# Editing a nanobody against a Bacteroidota toxin

The target is a toxin from Bacteroidota, possibly a single domain of it.

Target sequence: MAKYRLSNTAKEDLIRIHHYGVQKFGLQQADEYFETFFEYFEVIARRPYSFEAVDFIKKGYRRFVCGSDSIYYKVNEQTVDIMAIVGQQDLKNKL

Starting nanobody, numbered sequentially along the chain: DVQLQASGGGSVQAGGSLRLSCVASQNISSFLYMGWYRQVPGSQRERVALILMRYISYAGSVEGRFTISRDNAKNSIYLQMNNLKPEDSAVYYCRAIRNTEYWGQGTQVTVSS

All structures and outcomes here are predictions from modeled interfaces, not measurements.

## Round 1: T100R

Thr100, in the binder's CDR3, packs against the target's strand residue Tyr4 and hydrogen-bonds to its backbone. Carrying T100R, the binder is predicted to bind more weakly than the incumbent, the starting design. Arg100 loses both interactions and lies near the target's Lys3, where like charges probably repel. The edit is dropped.

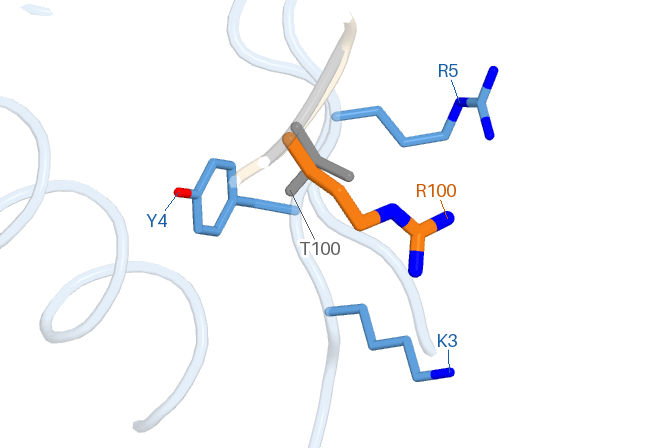
T100R beside the target's Lys3, Tyr4 and Arg5, with the old side chain gray, the new one orange and target residues blue. Throughout, dashed lines are the polar contacts of just the one model drawn; the text follows the consensus of the predictions, so the two can differ.

## Round 2: S57L

Ser57, in CDR2, touches the target's Leu27 and hydrogen-bonds to its Asp31. S57L is predicted to be severely detrimental to binding and is dropped. No reliable complex emerges. Leucine cannot supply that hydrogen bond, and its bulk may crowd the helix.

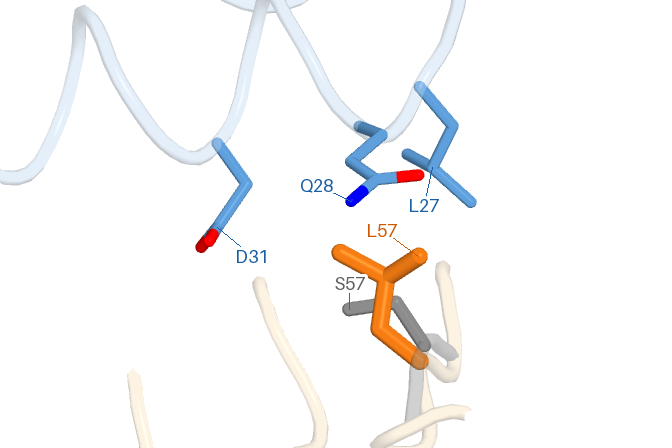
S57L with the target's Leu27, Gln28 and Asp31.

## Round 3: Y55Q+T100R

Tyr55, in CDR2, lies against the target's His18, Val22 and Leu27 and hydrogen-bonds to its His19, while Thr100 holds the target's Tyr4. After Y55Q+T100R, the binder is expected to show a large loss in affinity, and the incumbent stays. The binder's placement becomes uncertain. The pair fares worse than T100R alone, suggesting that the aromatic ring matters.

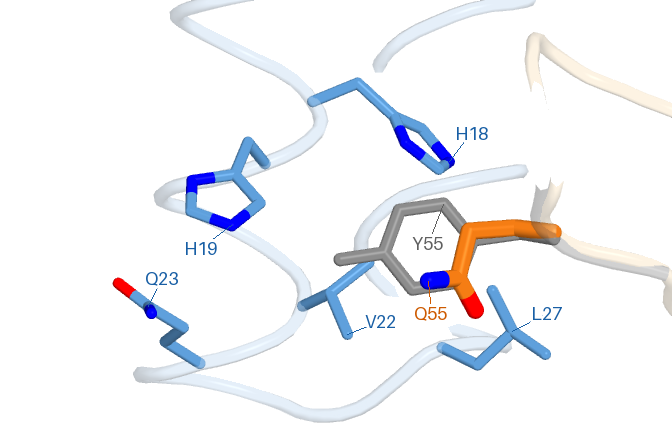
Y55Q with the target's His18, His19, Val22, Gln23 and Leu27.

## Round 4: Y33W

Tyr33, in CDR1, touches the target's Phe34 and hydrogen-bonds to its Glu35. Carrying Y33W, the binder forms a weaker predicted interaction, so the edit is dropped. Trp33 spreads over the target's Lys11, Leu14, Ile15 and Phe34, but the hydrogen bond disappears, as does the salt bridge from binder Arg47 to Glu35. Extra packing apparently cannot replace polar partners for this acid.

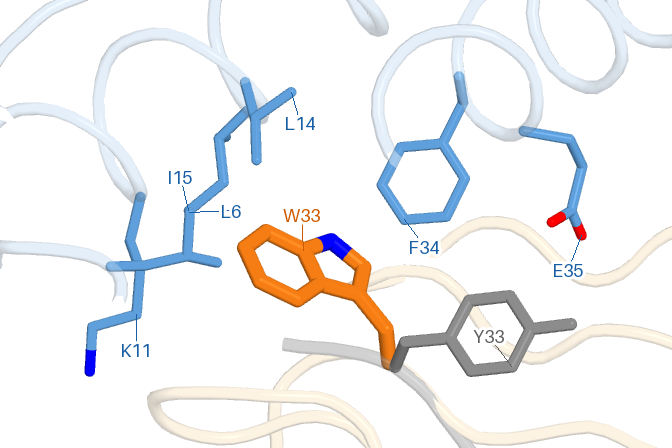
Y33W with the target's Leu6, Lys11, Leu14, Ile15, Phe34 and Glu35.

## Round 5: L32N+L52Y

Leu32 in CDR1 and Leu52 in CDR2 both touch the target's Phe34, and also its Ile15 and His18, respectively. L32N+L52Y is predicted to be highly detrimental and is dropped. The model cannot place the binder with confidence. A polar amide or a bulky ring could each disturb this hydrophobic patch.

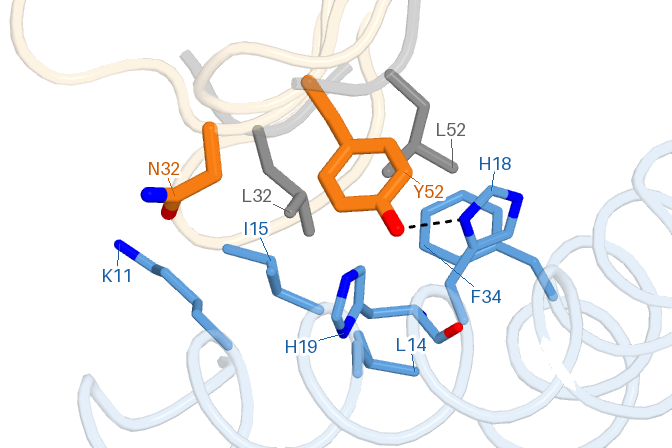
L32N+L52Y with the target's Lys11, Leu14, Ile15, His18, His19 and Phe34.

## Round 6: Y33K+T100R

Binder Tyr33 meets the target's Phe34 and Glu35, and Thr100 meets its Tyr4. After Y33K+T100R, the binder shows a predicted gain in affinity and becomes the incumbent.

Lys33 still touches Phe34 and forms salt bridges with the target's Asp31 and Glu35, while Arg100 only grazes its Met1 and Tyr4. The binder shifts: framework Tyr37 hydrogen-bonds to Asp31, and Arg47 reaches the target's Leu27 and Gln28. Tyr55 gives up the target's His18 and Val22 and its hydrogen bond to His19. Since T100R alone is unfavorable, lysine's match to the acidic helix is the likelier cause, though Y33K is never tested alone.

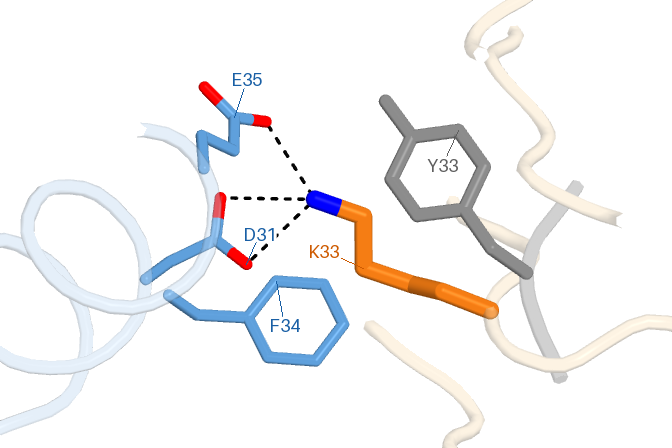
Y33K with the target's Asp31, Phe34 and Glu35.

## Round 7: L52Y+Y55K

Binder Leu52 touches the target's His18 and Phe34, and Tyr55 now rests on its Ile15 and His19. Carrying L52Y+Y55K, the binder is predicted to bind far more weakly, and the pair is dropped. No dependable binding geometry appears. L52Y is shared with round 5, hinting at limited room there, but neither round isolates it.

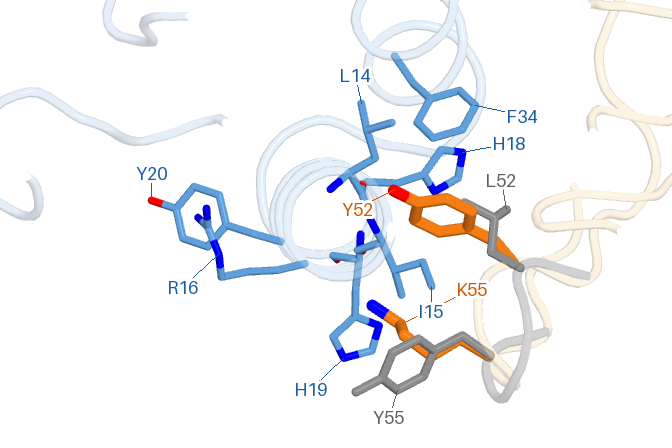
L52Y+Y55K laid onto the earlier pose, with the target's Leu14, Ile15, Arg16, His18, His19, Tyr20 and Phe34.

## Round 8: N99D

Asn99, in CDR3, makes a backbone hydrogen bond with the target's Tyr4. N99D is predicted to be roughly neutral, so the incumbent stays. Asp99 keeps the bond, and binder Ser57 picks up the target's Val22. A backbone interaction probably depends little on the side chain.

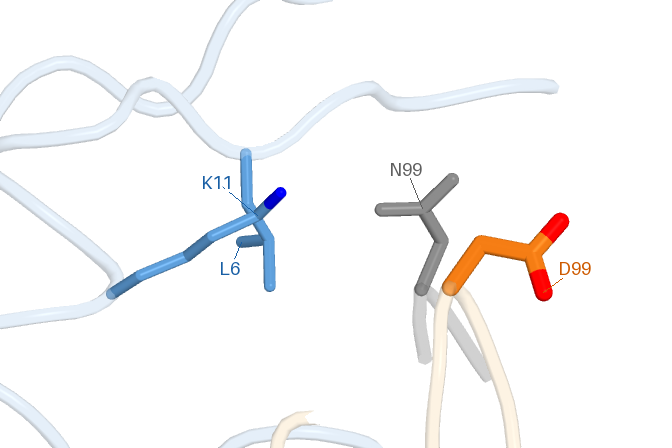
N99D with the target's Leu6 and Lys11.

## Round 9: R54V+Y55Q

In CDR2, Arg54 forms a salt bridge with the target's Glu12, and Tyr55 covers its Ile15 and His19. After R54V+Y55Q, a large loss in affinity is expected, and the pair is dropped. The modeled complex is unreliable. Removing a charge and a ring together may loosen the loop's hold on this helix.

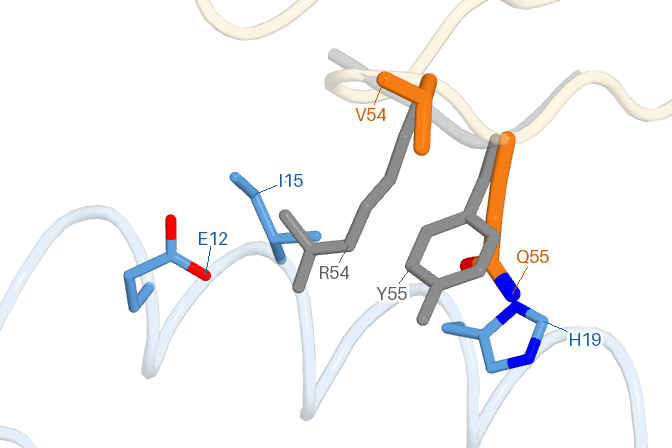
R54V+Y55Q laid onto the earlier pose, with the target's Glu12, Ile15 and His19.

## Round 10: Y55K+R100L

Binder Tyr55 lies on the target's Ile15 and His19, while Arg100 brushes its Met1 and Tyr4. Carrying Y55K+R100L, the binder forms a weaker predicted interaction, and the incumbent stays. Lys55 keeps tyrosine's partners, Leu100 just reaches the target's Glu42, and binder Leu52 and Ser57 gain packing. These contacts do not explain the loss.

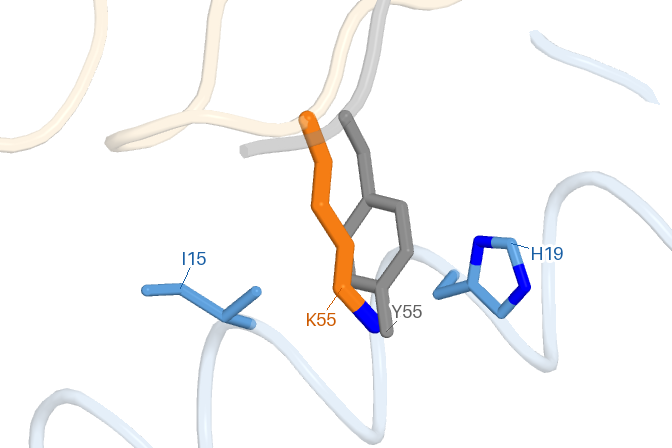
Y55K with the target's Ile15 and His19.

## Round 11: L32T+Y55H

Binder Leu32 nestles among the target's Lys11, Leu14, Ile15 and Phe34, with Tyr55 on its Ile15 and His19. L32T+Y55H is predicted to be strongly detrimental and is dropped. The binder finds no trustworthy position. Both replacements are smaller and more polar, so they may cover the helix poorly.

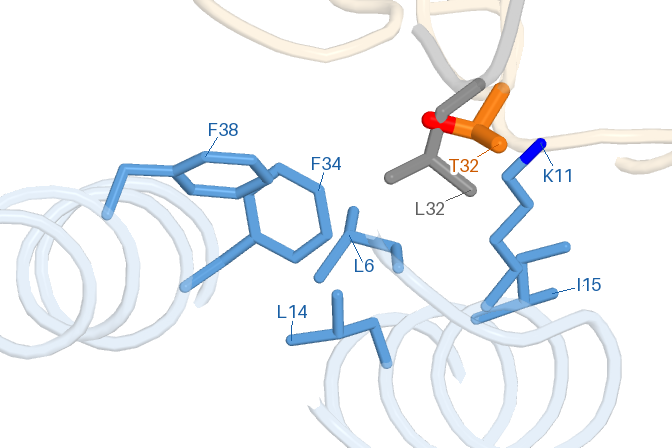
L32T laid onto the earlier pose, with the target's Leu6, Lys11, Leu14, Ile15, Phe34 and Phe38.

## Round 12: L32T+Y55W

Binder Leu32 and Tyr55, which share the target's Ile15, are replaced again. After L32T+Y55W, predicted affinity falls far below the incumbent's, and the pair is dropped. The placement is again uncertain. A larger ring offers no rescue, casting suspicion on the shared L32T without proving it responsible.

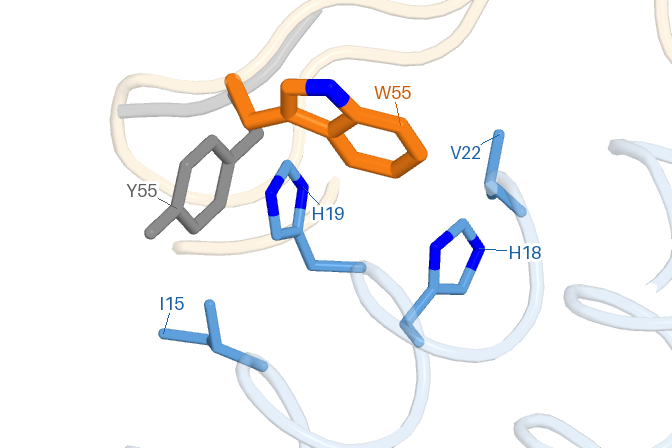
Y55W laid onto the earlier pose, with the target's Ile15, His18, His19 and Val22.

## Round 13: E101P

Glu101, in CDR3, has no steady target contact, though in the starting design it lies near the target's Glu42. Carrying E101P, the binder is predicted to bind far more strongly and becomes the incumbent.

Pro101 packs against the target's Phe38. Neighboring Arg100 now lies on the target's Tyr4 and forms a salt bridge with its Glu42, although binder Arg47 loses its bridge to Glu35. Proline plausibly helps by removing a negative charge from an acidic neighborhood, adding nonpolar contact and stiffening the loop.

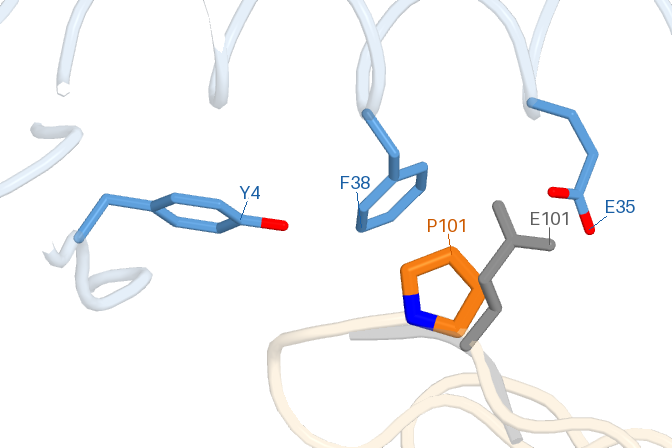
E101P with the target's Tyr4, Glu35 and Phe38.

## Round 14: S57D

Binder Ser57 now only skims the target's Val22 and Leu27. S57D is predicted to be detrimental and is dropped. Asp57 touches Val22, but binder Leu32 loses the target's Leu14, and Tyr37 loses its hydrogen bond to Glu35. Together with S57L, this suggests the site prefers a small, uncharged residue.

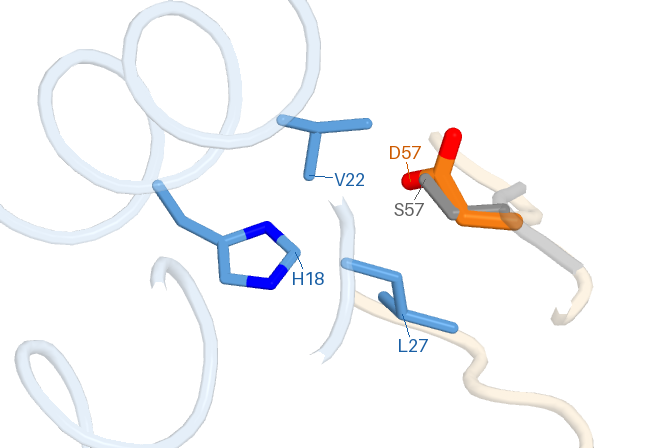
S57D with the target's His18, Val22 and Leu27.

## Round 15: L52P+P101D

Binder Leu52 touches the target's His18 and Phe34, and Pro101 its Phe38. After L52P+P101D, the binder is expected to lose much of its affinity, and the pair is dropped. No convincing complex forms. Proline may distort CDR2, while aspartate returns an acid to position 101; either could be responsible.

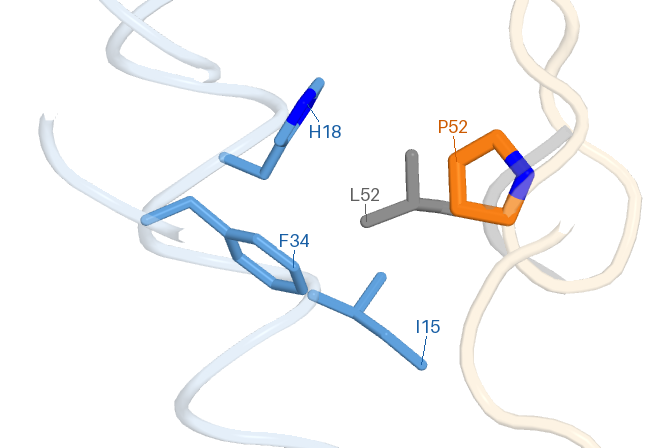
L52P laid onto the earlier pose, with the target's Ile15, His18 and Phe34.

## Round 16: L32I+R100I

Binder Leu32 contacts the target's Lys11, Leu14, Ile15, Phe34 and Phe38. Arg100 engages the target's Ala2 backbone, Tyr4 and Glu42. Carrying L32I+R100I, the binder roughly matches the incumbent in predicted strength and does not replace it. Ile32 retains only Lys11 and Phe38, and Ile100 only Tyr4. The thinner contacts do not explain the tie, though both new residues are hydrophobic.

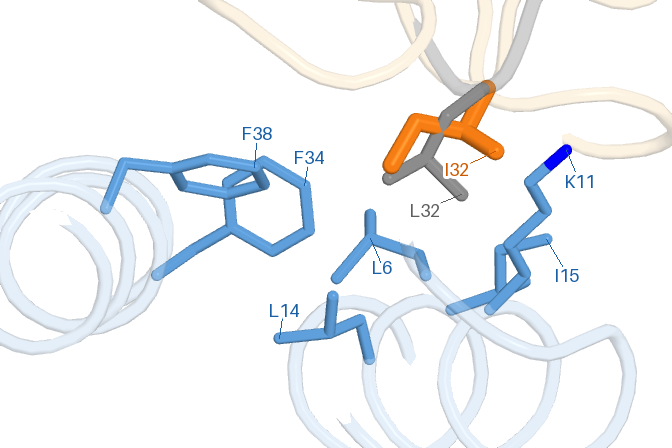
L32I with the target's Leu6, Lys11, Leu14, Ile15, Phe34 and Phe38.

## Round 17: N99T+R100I

Binder Asn99 makes hydrogen bonds involving the backbone at the target's Tyr4 and Leu6, while Arg100 engages its Ala2, Tyr4 and Glu42. N99T+R100I is predicted to be about neutral, so the incumbent stays. Thr99 keeps the Tyr4 bond and packs against that residue, which Ile100 scarcely reaches. The salt bridge to Glu42 again appears dispensable.

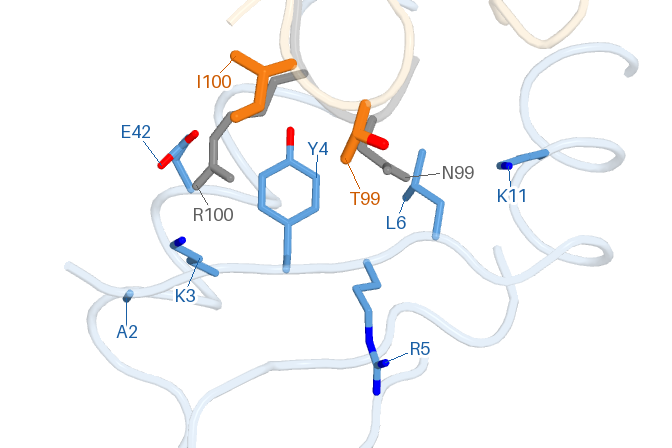
N99T+R100I with the target's Ala2, Lys3, Tyr4, Arg5, Leu6, Lys11 and Glu42.

## Round 18: L50F+Y55Q

In CDR2, Leu50 touches the target's Leu27 and Asp31, and Tyr55 its Ile15 and His19. After L50F+Y55Q, the binder shows a predicted loss in affinity, and the pair is dropped. Phe50 adds the target's His18, but Gln55 keeps only a faint contact with His19. The binder also loses its Arg54 bridge to Glu12, Leu32 packing with Leu14 and Arg47 backbone bond with Gln28. These losses probably outweigh the added packing.

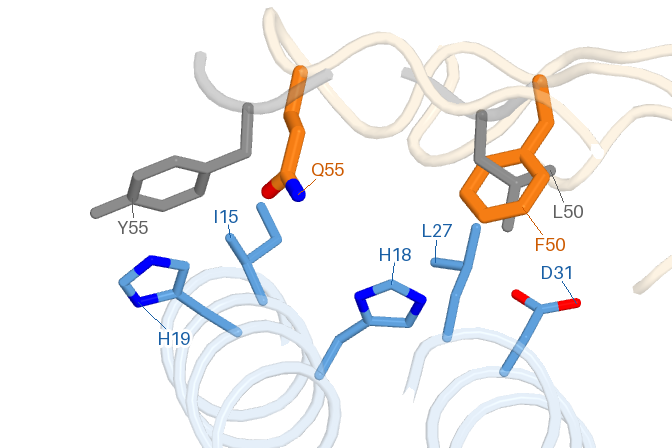
L50F+Y55Q with the target's Ile15, His18, His19, Leu27 and Asp31.

## The resulting design

The best design carries Y33K+T100R+E101P. Its interface is modeled with confidence, and it is predicted to bind far more strongly than the starting nanobody.

Final sequence: DVQLQASGGGSVQAGGSLRLSCVASQNISSFLKMGWYRQVPGSQRERVALILMRYISYAGSVEGRFTISRDNAKNSIYLQMNNLKPEDSAVYYCRAIRNRPYWGQGTQVTVSS

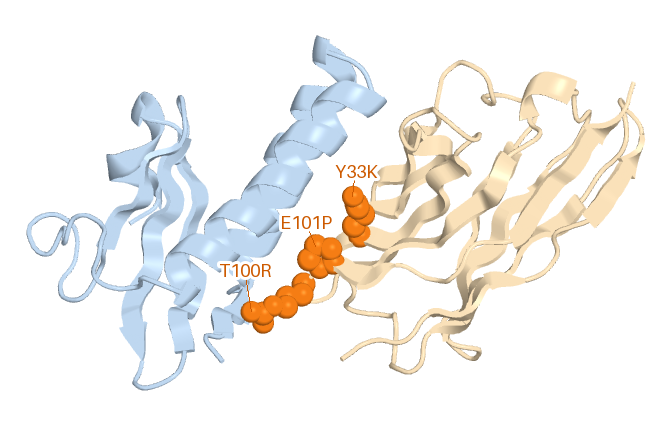
The final complex, with the target pale blue, the binder pale orange and side chains that differ from the start as orange spheres.

## What this target wants

The predictions favor positive and hydrogen-bonding side chains facing the target's acids. Binder Lys33, Tyr37, Arg47 and Arg95 surround Asp31 and Glu35, while Arg54 pairs with Glu12. Extra aromatic bulk at position 33 is disfavored.

They also favor hydrophobic cover over the target's Ile15, Leu27, Phe34 and Phe38, supplied by binder Leu32, Leu50, Leu52, Met53, Tyr55 and Ile97. Isoleucine appears tolerable at 32. Every variant with a polar residue there, or a replacement at 52 or 55, fares worse, although all carry a second edit.

In CDR3, the predictions favor proline at 101 against the target's Phe38. Positions 99 and 100, beside the target's strand, are more forgiving once that proline is present. Acids at 101 and bulk or negative charge at 57 are best avoided.